Target, a tetratricopeptide repeat protein: MGMIETGETMLQRGQDSALLRFSLGAEYLKVGQTVAALTHLAEAVRLDPGYSAAWKQYGKALVAAGRPSEAVAAFDQGIAVAQSKGDVQAAKEMAVFRKRAAREHDQTDPGDAT

Starting binder, a 121-residue nanobody (VHH): EVQLVESGGGLVQPGGSLRLSCAASGFTVSDHPMAWYRQAPGKGRELVAGIDRPGRIVYADSVKGRFTISRDNAKNTLYLQMNSLRPEDTAVYYCAAVLDSYPDSDDPFHWGQGTLVTVSS

Folding the sequences together gives this model.
């Protein structure tokens, strides 16, 4: 039927990859099923921790789930990966997302610093 | 500039074979997850085959055992070898890539323009 059904069937048949997990996670996030998105995106970064785009998408899903401090950690991993590959543009993009997530955390708990 | 250009589609009889090519520019095919998708008339786009950065390959059940995804780093090209073609394989086939940098959008893939495959007698 849709991409989600096809991808979940492939997983049930024992096929797995960072691409499949990333594709499922992105589709779940698009349709607002944030918990399922996080499950697959966590697995995508586990299967390929050297892929900065997967860390970026995982961080975005964590923000959508209201978990901005965890999102900052995910973006930091993606930034480190991008920097290790000399990908200045990818690192800059994630730094913007990281800054937004850090600001969101501060705004939801302004007394945290005390 | 990122470009993905598919070729190799055409008309073929049931049981025949075709090889699709996706020539990539602006990035190295082995550094990124890449996939073939297809869209039959009146249907949604579906995953056919994918290869991730470490080289793990997945296939849709409908094509497993008949189709083979591969890449050639020297030509910077992704391939889909399609054997034992059936009328149900008739679709526009799209090459897709997940790059490290992409717009903040609902679609993290870069897509080619597609190549038509028609399986009919």
């Amino acid at each position: 039927m849709g991409m989600i059904e096809t991808g979940e069937t492939m997983l049930q048949r024992g096929q797995d990859s960072a691409l499949l997990r990333f594709s499922l996670g992105a589709e779940y996030l698009k349709v607002g099923q944030t918990v399922a998105a996080l499950t697959h995106l966590a697995e995508a970064v586990r299967l390929d921790p050297g892929y900065s785009a997967a860390w970026k998408q995982y961080g975005k899903a964590l923000v959508a789930a209201g978990r901005p401090s965890e999102a900052v950690a995910a973006f930091d991993q993606g930034i480190a990966v991008a920097q290790s590959k000399g990908d200045v543009q990818a690192a800059k993009e994630m730094a913007v997302f990281r800054k937004r997530a850090a600001r969101e955390h501060d705004q939801t708990d302004p007394g945290d610093a005390t | 500039e990122v470009q993905l250009v598919e070729s190799g589609g055409g008309l073929v009889q049931p049981g025949g074979s075709l090889r699709l090519s996706c020539a990539a520019s602006g990035f190295t095919v082995s550094d990124h997850p890449m996939a073939w998708y297809r869209q039959a008339p009146g249907k949604g786009r579906e995953l056919v085959a994918g290869i991730d950065r470490p080289g793990r390959i997945v296939y849709a059940d409908s094509v497993k055992g008949r189709f083979t995804i591969s890449r050639d780093n020297a030509k910077n090209t992704l391939y889909l070898q399609m054997n034992s073609l059936r009328p149900e394989d008739t679709a526009v086939y799209y090459c897709a890539a997940v790059l490290d940098s992409y717009p903040d959008s609902d679609d993290p893939f870069h897509w080619g323009q597609g190549t038509l495959v028609t399986v009919s007698s």

The site lay across several target helices and their connecting loops. It combined nonpolar side chains, including Met3, Met10, Leu19, Phe22 and the ring of Tyr51, with charged ones such as Arg13, Asp48, Lys56 and Lys85. The starting nanobody met it mainly through its CDR2 and CDR3 loops, with further contacts from Pro33 in CDR1 and from Leu47 and Asp61 in the framework. Numbering is sequential along each chain and follows no antibody scheme.

All structures and changes in binding described here were computed, not measured. Each mutant was made from, and compared with, the best design so far, called the incumbent.

## Mutant 1: H32W and V58N

When it came to H32W and V58N, predicted binding got much worse. In the binder's CDR1, His32 had only grazed target Tyr51, whereas Val58 in CDR2 had rested against target Met10, Gln15 and Asp16. The mutant could not be placed reliably on the target. A polar asparagine may have suited Met10 poorly, or the tryptophan may have been too large, but the two effects could not be separated.

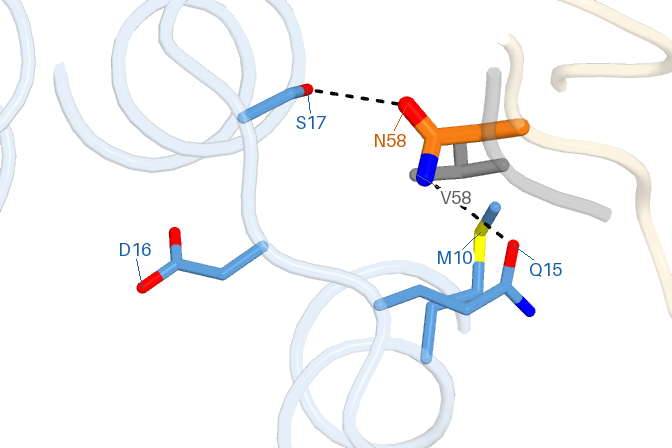
V58N beside target Met10, Gln15 and Asp16, with the old side chain in gray, the new one in orange and target residues in blue. Each close-up shows one of several predicted models, with close polar atoms joined by dashes; the text goes by what most predictions agree on, which may be fewer bonds.

## Mutant 2: D52M

Introducing D52M sharply lowered predicted binding. Asp52, in the binder's CDR2, had sat against target Ser17 and Ala18 and formed a hydrogen bond to the Ala18 backbone. With methionine there, no trustworthy model of the complex emerged. A short carboxylate is a good partner for an exposed backbone NH, and the longer, nonpolar methionine probably could not fill that role.

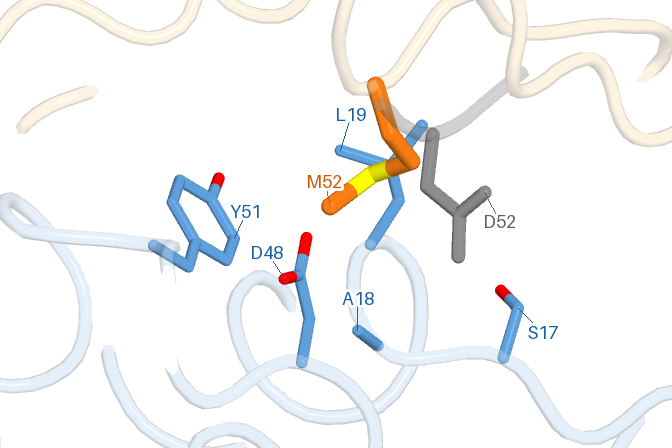
D52M with target Ser17, Ala18 and Leu19.

## Mutant 3: D100Y

Following D100Y, the complex was predicted to be less stable. Asp100, in the binder's CDR3, had made a hydrogen bond to target Ser52 and a salt bridge to Lys85, though it also lay near the like charge of Asp87. Tyrosine instead leaned on target Lys56, Ala90, Glu93 and Met94 and hydrogen-bonded to Glu93. The broader contact apparently did not repay the loss of the original polar partners.

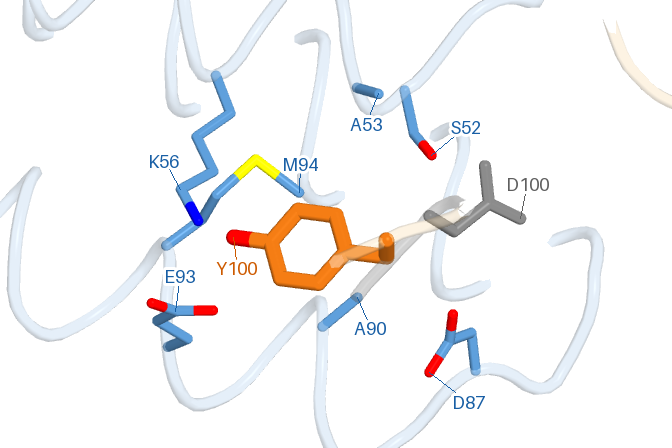
D100Y among target Ser52, Lys56, Ala90, Glu93 and Met94.

## Mutant 4: S101T

With S101T, predicted binding stayed about where it was, and the mutation was not kept. Ser101 in the binder's CDR3 had brushed target Gln89 and Glu93, and threonine brushed only Glu93. Keeping the hydroxyl while adding a methyl group seemed to matter little at so loose a contact.

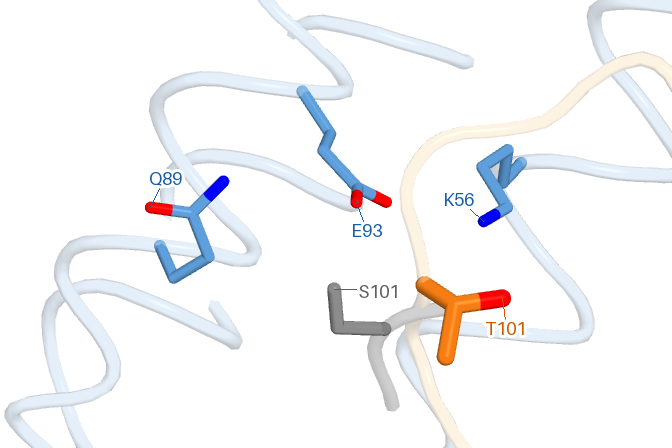
S101T near target Lys56, Gln89 and Glu93.

## Mutant 5: F109M

Introducing F109M lowered predicted binding. The ring of Phe109, in the binder's CDR3, had lain against target Leu19 and Ser23, while methionine found no lasting partner. Binder Leu47 also lost target Met3. New contacts elsewhere, including a salt bridge from binder Asp104 to target Lys56, did not compensate. A flat, rigid ring probably covered this helix surface better than a flexible chain could.

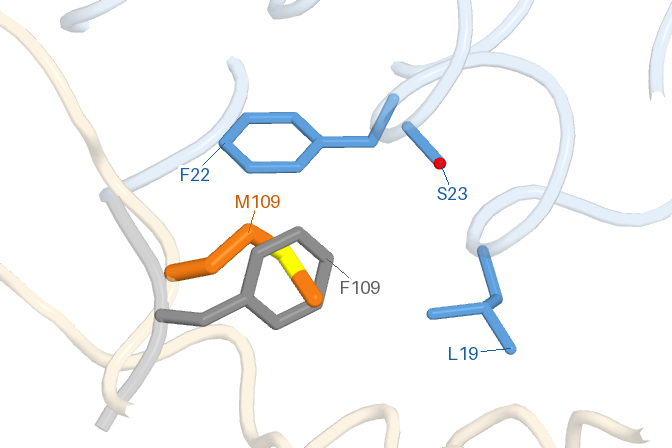
F109M with target Leu19, Phe22 and Ser23.

## Mutant 6: L99I and F109A

Following L99I and F109A, both in CDR3, the modelled complex was less stable. The backbone hydrogen bond from binder Leu99 to target Tyr51 disappeared, and alanine did not hold the Phe109 contacts with target Leu19 and Ser23. Nearby, binder Asp100 lost its bond to target Ser52 and gained a salt bridge to Lys56, while binder Pro108 left target Ala26. The result fitted a need for the ring at 109, although isoleucine may have contributed.

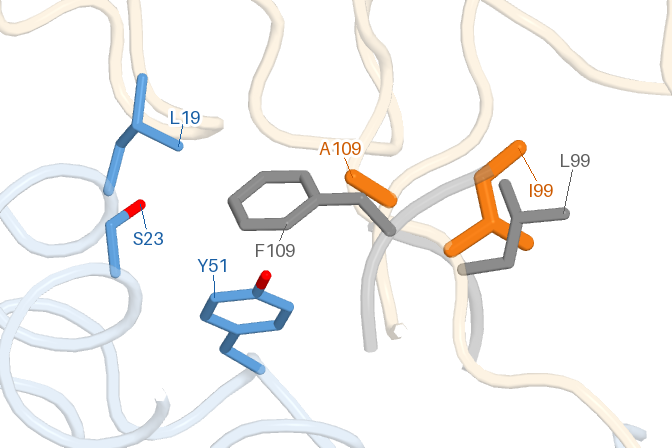
F109A and L99I with target Leu19, Ser23 and Tyr51.

## Mutant 7: Y59F and D100R

When it came to Y59F and D100R, computed binding got worse. Binder position 59, in CDR2, kept its hydrogen bond to target Gln15, which used the binder's backbone and needed no hydroxyl. Arg100 paired with target Asp87 and touched Ala90, but gave up the bonds to Ser52 and Lys85. That exchange seemed the likelier cause, even though it turned a repulsion into an attraction, but neither mutation was tested alone.

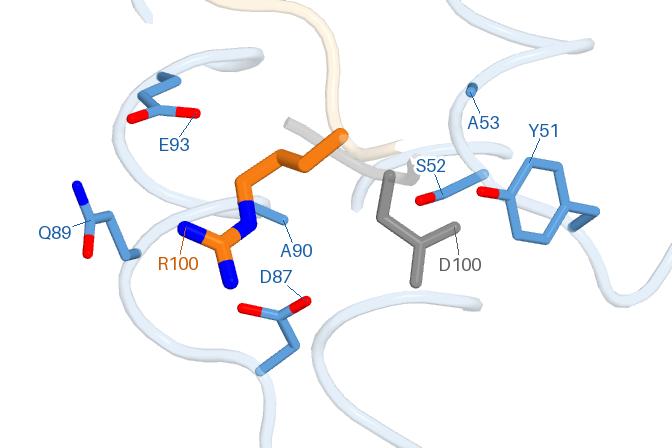
D100R among target Ser52, Asp87 and Ala90.

## Mutant 8: V98L and P108E

Introducing V98L and P108E into CDR3 reduced predicted binding. Leucine preserved the contacts of binder Val98 with target Phe22 and Tyr51, including the backbone hydrogen bond. Binder Pro108 had nestled against target Phe22 and Ala26, and glutamate kept Phe22, lost Ala26 and hydrogen-bonded to Gln57. A flexible, charged residue may have fitted this nonpolar spot less well than proline, though the extra bulk at 98 could also have had a cost.

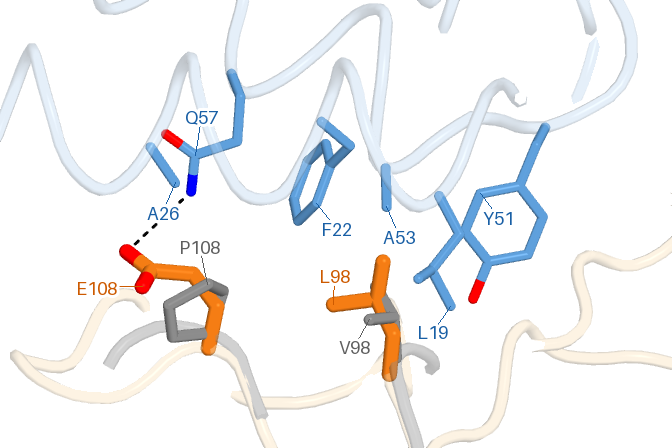
P108E and V98L with target Phe22, Ala26, Tyr51 and Gln57.

## Mutant 9: Y102R

Following Y102R, the complex was predicted to be about equally stable, and the incumbent stayed. Tyr102 in the binder's CDR3 had lain against target Lys56, whereas arginine only skimmed Lys56 and Glu93. Since such a different side chain was tolerated, the tyrosine contact probably contributed little.

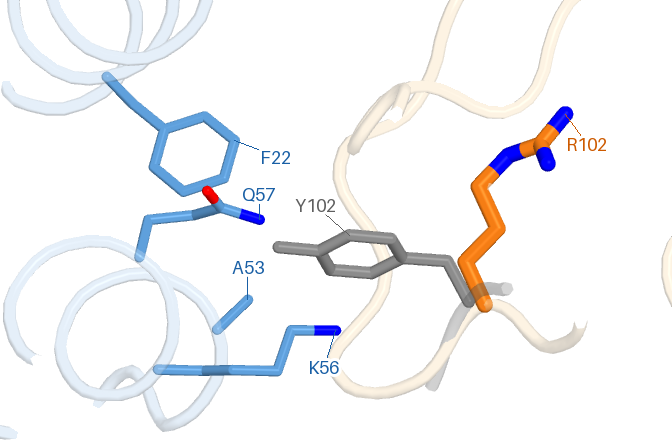
Y102R near target Ala53, Lys56 and Gln57.

## Mutant 10: D106W

With D106W, predicted binding got far worse. Asp106 in the binder's CDR3 had made only a glancing contact with target Lys30, and the mutant had no dependable bound arrangement. So faint a contact did not explain the loss. The aspartate may have supported the loop's shape, or tryptophan may have crowded it.

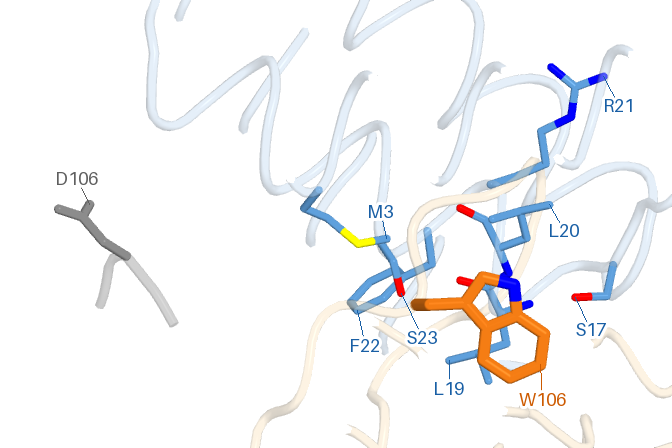
D106W laid onto the incumbent's pose, with target Met3 and the stretch from Ser17 to Ser23.

## Mutant 11: R53L and Y102T

Introducing R53L and Y102T raised predicted binding, and this mutant replaced the starting design as the incumbent. Arg53 in the binder's CDR2 had formed a salt bridge with target Asp48 but also lay near the positive Lys85. Leucine lost both interactions and hardly reached Asp48. In CDR3, Thr102 let go of target Lys56, while binder framework Arg45 gained a backbone-to-backbone hydrogen bond with target Met3. Relief of the repulsion may have outweighed the lost salt bridge, but neither mutation could be credited alone.

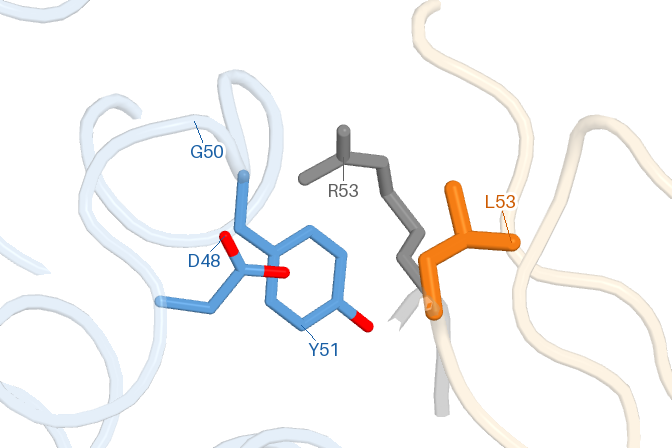
R53L beside target Asp48, Gly50 and Tyr51.

## Mutant 12: P108L

Following P108L, the modelled complex was much less stable. In the new incumbent, binder Pro108 touched target Phe22, Ala26 and Gln57, and leucine reached the same residues. The losses came elsewhere: binder Arg45 and Ser105 lost their backbone hydrogen bonds to target Met3 and Lys60, respectively, and binder Phe109 came away from target Phe22. Proline restricts the backbone, so it may have held CDR3 in a shape that positioned its neighbours.

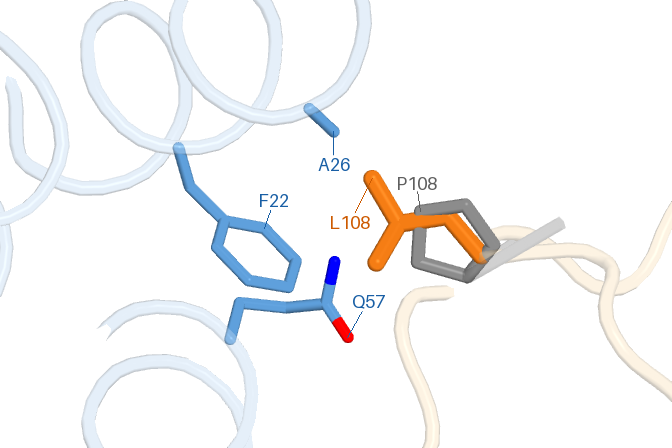
P108L with target Phe22, Ala26 and Gln57.

## Mutant 13: V58L and S105Y

When it came to V58L and S105Y, predicted binding fell steeply. Binder Val58 had fitted against target Met10 and Gln15, and the backbone of Ser105 in CDR3 had bonded to target Lys60. Both mutations added bulk, and the mutant settled into no convincing position. Crowding at either place was plausible, but the cause remained unresolved.

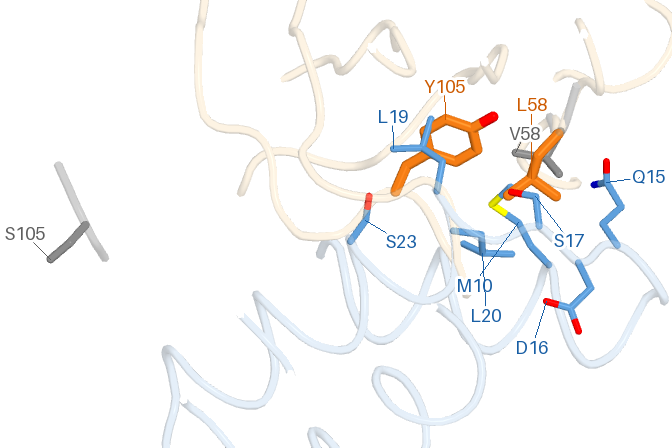
V58L and S105Y laid onto the incumbent's pose, with target Met10, Gln15, Asp16 and Leu19.

## Mutant 14: S101G and P108T

Introducing S101G and P108T greatly lowered computed binding. Binder Ser101 had been at the fringe of target Lys56, Gln89 and Glu93, while Pro108 had been seated on target Phe22, Ala26 and Gln57. The mutant's placement was too uncertain to read contacts from. Adding a glycine and removing a proline both free the backbone, so CDR3 may have become too mobile.

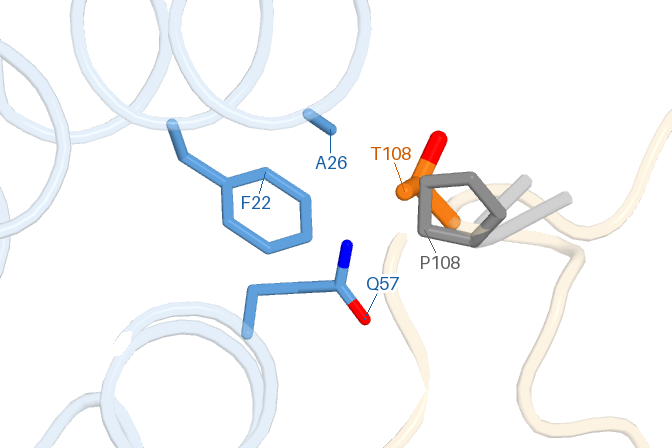
P108T with target Phe22, Ala26 and Gln57.

## Mutant 15: V98F and F109H

Following V98F and F109H, the complex was predicted to be far less stable. Binder Phe98 kept target Phe22 but touched Leu19 in place of Tyr51. Binder His109 lost target Phe22 and scarcely met Ser23. Framework residues Leu47, Asp61 and Lys64 also lost their packing against target Met3, Arg13 and Gln15, respectively. A larger residue at 98, a more polar ring at 109, or both may have shifted the whole nanobody.

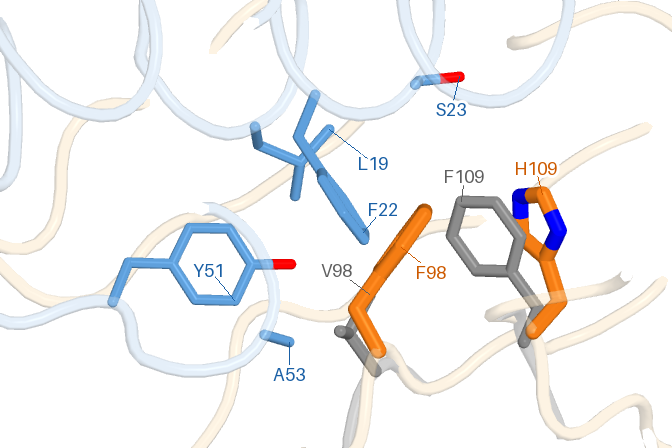
V98F and F109H with target Leu19, Phe22, Ser23 and Tyr51.

## Mutant 16: I51W

With I51W, predicted binding got better, and the mutation joined R53L and Y102T in the incumbent. Binder position 51, in CDR2, had only marginal contact with target Leu19 as either isoleucine or tryptophan, so direct contact did not explain the gain. Binder Asp100 did recover the salt bridge to target Lys85 seen in the starting design. The tryptophan may have acted indirectly, by adjusting how the loops sat.

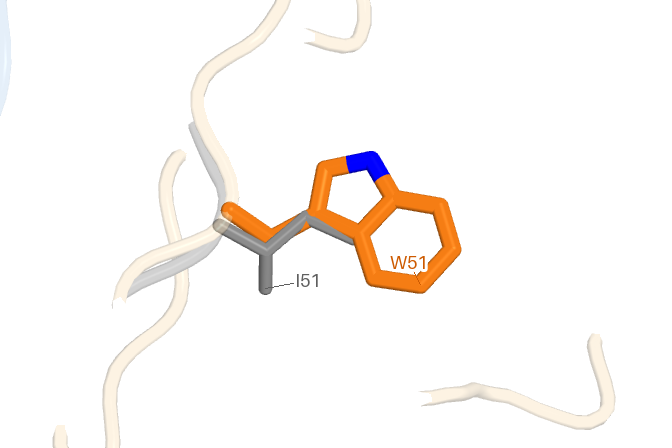
I51W, with no target residue close enough to be drawn.

## Mutant 17: L99Q

Introducing L99Q left predicted binding essentially intact, and the mutation was not carried forward. At this CDR3 position, leucine and glutamine alike only grazed target Ala53. Binder Pro54 gained contact with target Asp48, while binder Asp100 and Ser105 lost their bonds to target Lys85 and Lys60. Those two bonds were apparently either modest contributors or offset by other changes.

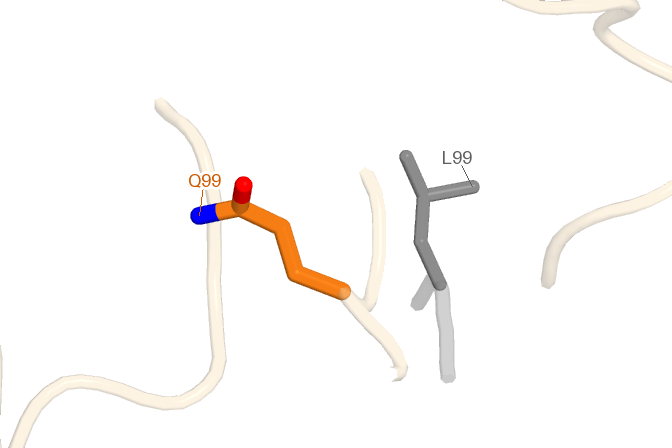
L99Q, with no target residue near enough to appear.

## Mutant 18: D100F

Following D100F, the modelled complex was much less stable. Phenylalanine could replace neither the hydrogen bond from binder Asp100 to target Ser52 nor the salt bridge to Lys85, and no reliable bound structure was found. It also lacked the hydroxyl that may have let tyrosine find another partner in target Glu93. A wholly nonpolar ring probably suited this charged patch poorly.

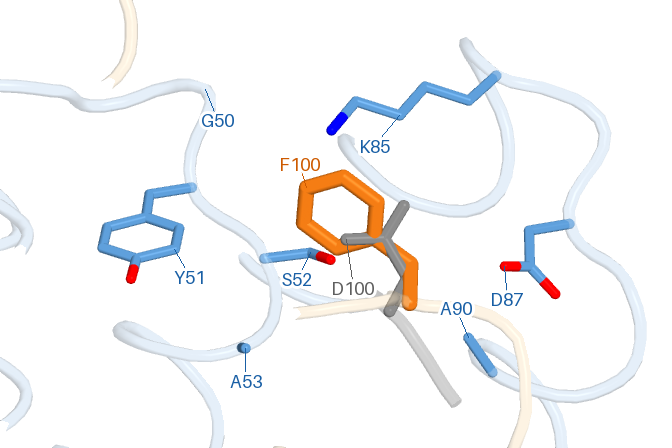
D100F laid onto the incumbent's pose, with target Ser52, Lys85 and Asp87.

## The final design and what the target favored

The best design was mutant 16, carrying I51W, R53L and Y102T: EVQLVESGGGLVQPGGSLRLSCAASGFTVSDHPMAWYRQAPGKGRELVAGWDLPGRIVYADSVKGRFTISRDNAKNTLYLQMNSLRPEDTAVYYCAAVLDSTPDSDDPFHWGQGTLVTVSS

It was predicted to bind far better than the starting nanobody, and its interface was modelled with confidence.

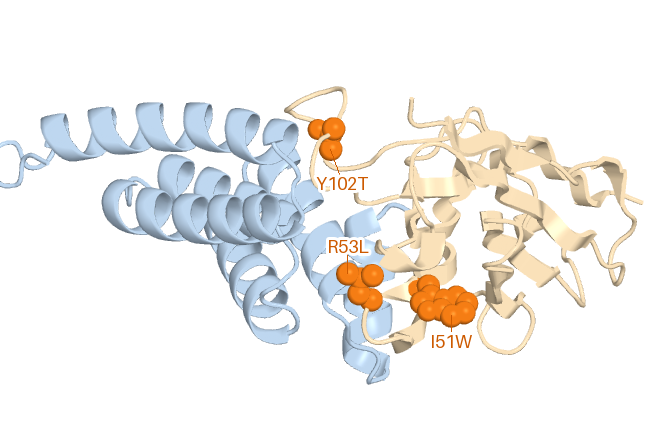
The whole final complex, with the target in pale blue, the binder in pale orange and the side chains changed by I51W, R53L and Y102T as orange spheres.

The predictions favored a nonpolar CDR3 cluster around target Phe22: compact Val98 reaching target Tyr51, rigid Pro108 against Ala26 and Gln57, and aromatic Phe109 over Ser23. Single mutations supported keeping the proline and the phenylalanine. The case for valine was weaker, because it was only changed alongside another residue.

Around this cluster, the models preferred short acidic side chains at two binder positions, Asp52 for the backbone of target Ala18 and Asp100 for target Ser52 and Lys85. A small nonpolar residue at binder position 58 appeared to suit target Met10 and Gln15, again on the evidence of paired mutations. Binder Pro33 covered target Leu19 and Tyr51, and framework residues Tyr37, Glu46, Leu47, Asp61 and Lys64 engaged the target's N-terminal region, though none of these was varied.

The predicted gains came from the margins of the interface, with tryptophan at binder position 51 and the pairing of leucine at 53 with threonine at 102. Positions 99 and 101 each tolerated a substitution, but the lightly engaged Asp106 did not tolerate tryptophan, so sparse contact was no guarantee of freedom. Overall, the predictions favored exploring those margins while avoiding bulky or nonpolar replacements for the binder's Asp52, Asp100 and Asp106, the loss of proline at 108, and smaller or more polar side chains at 109.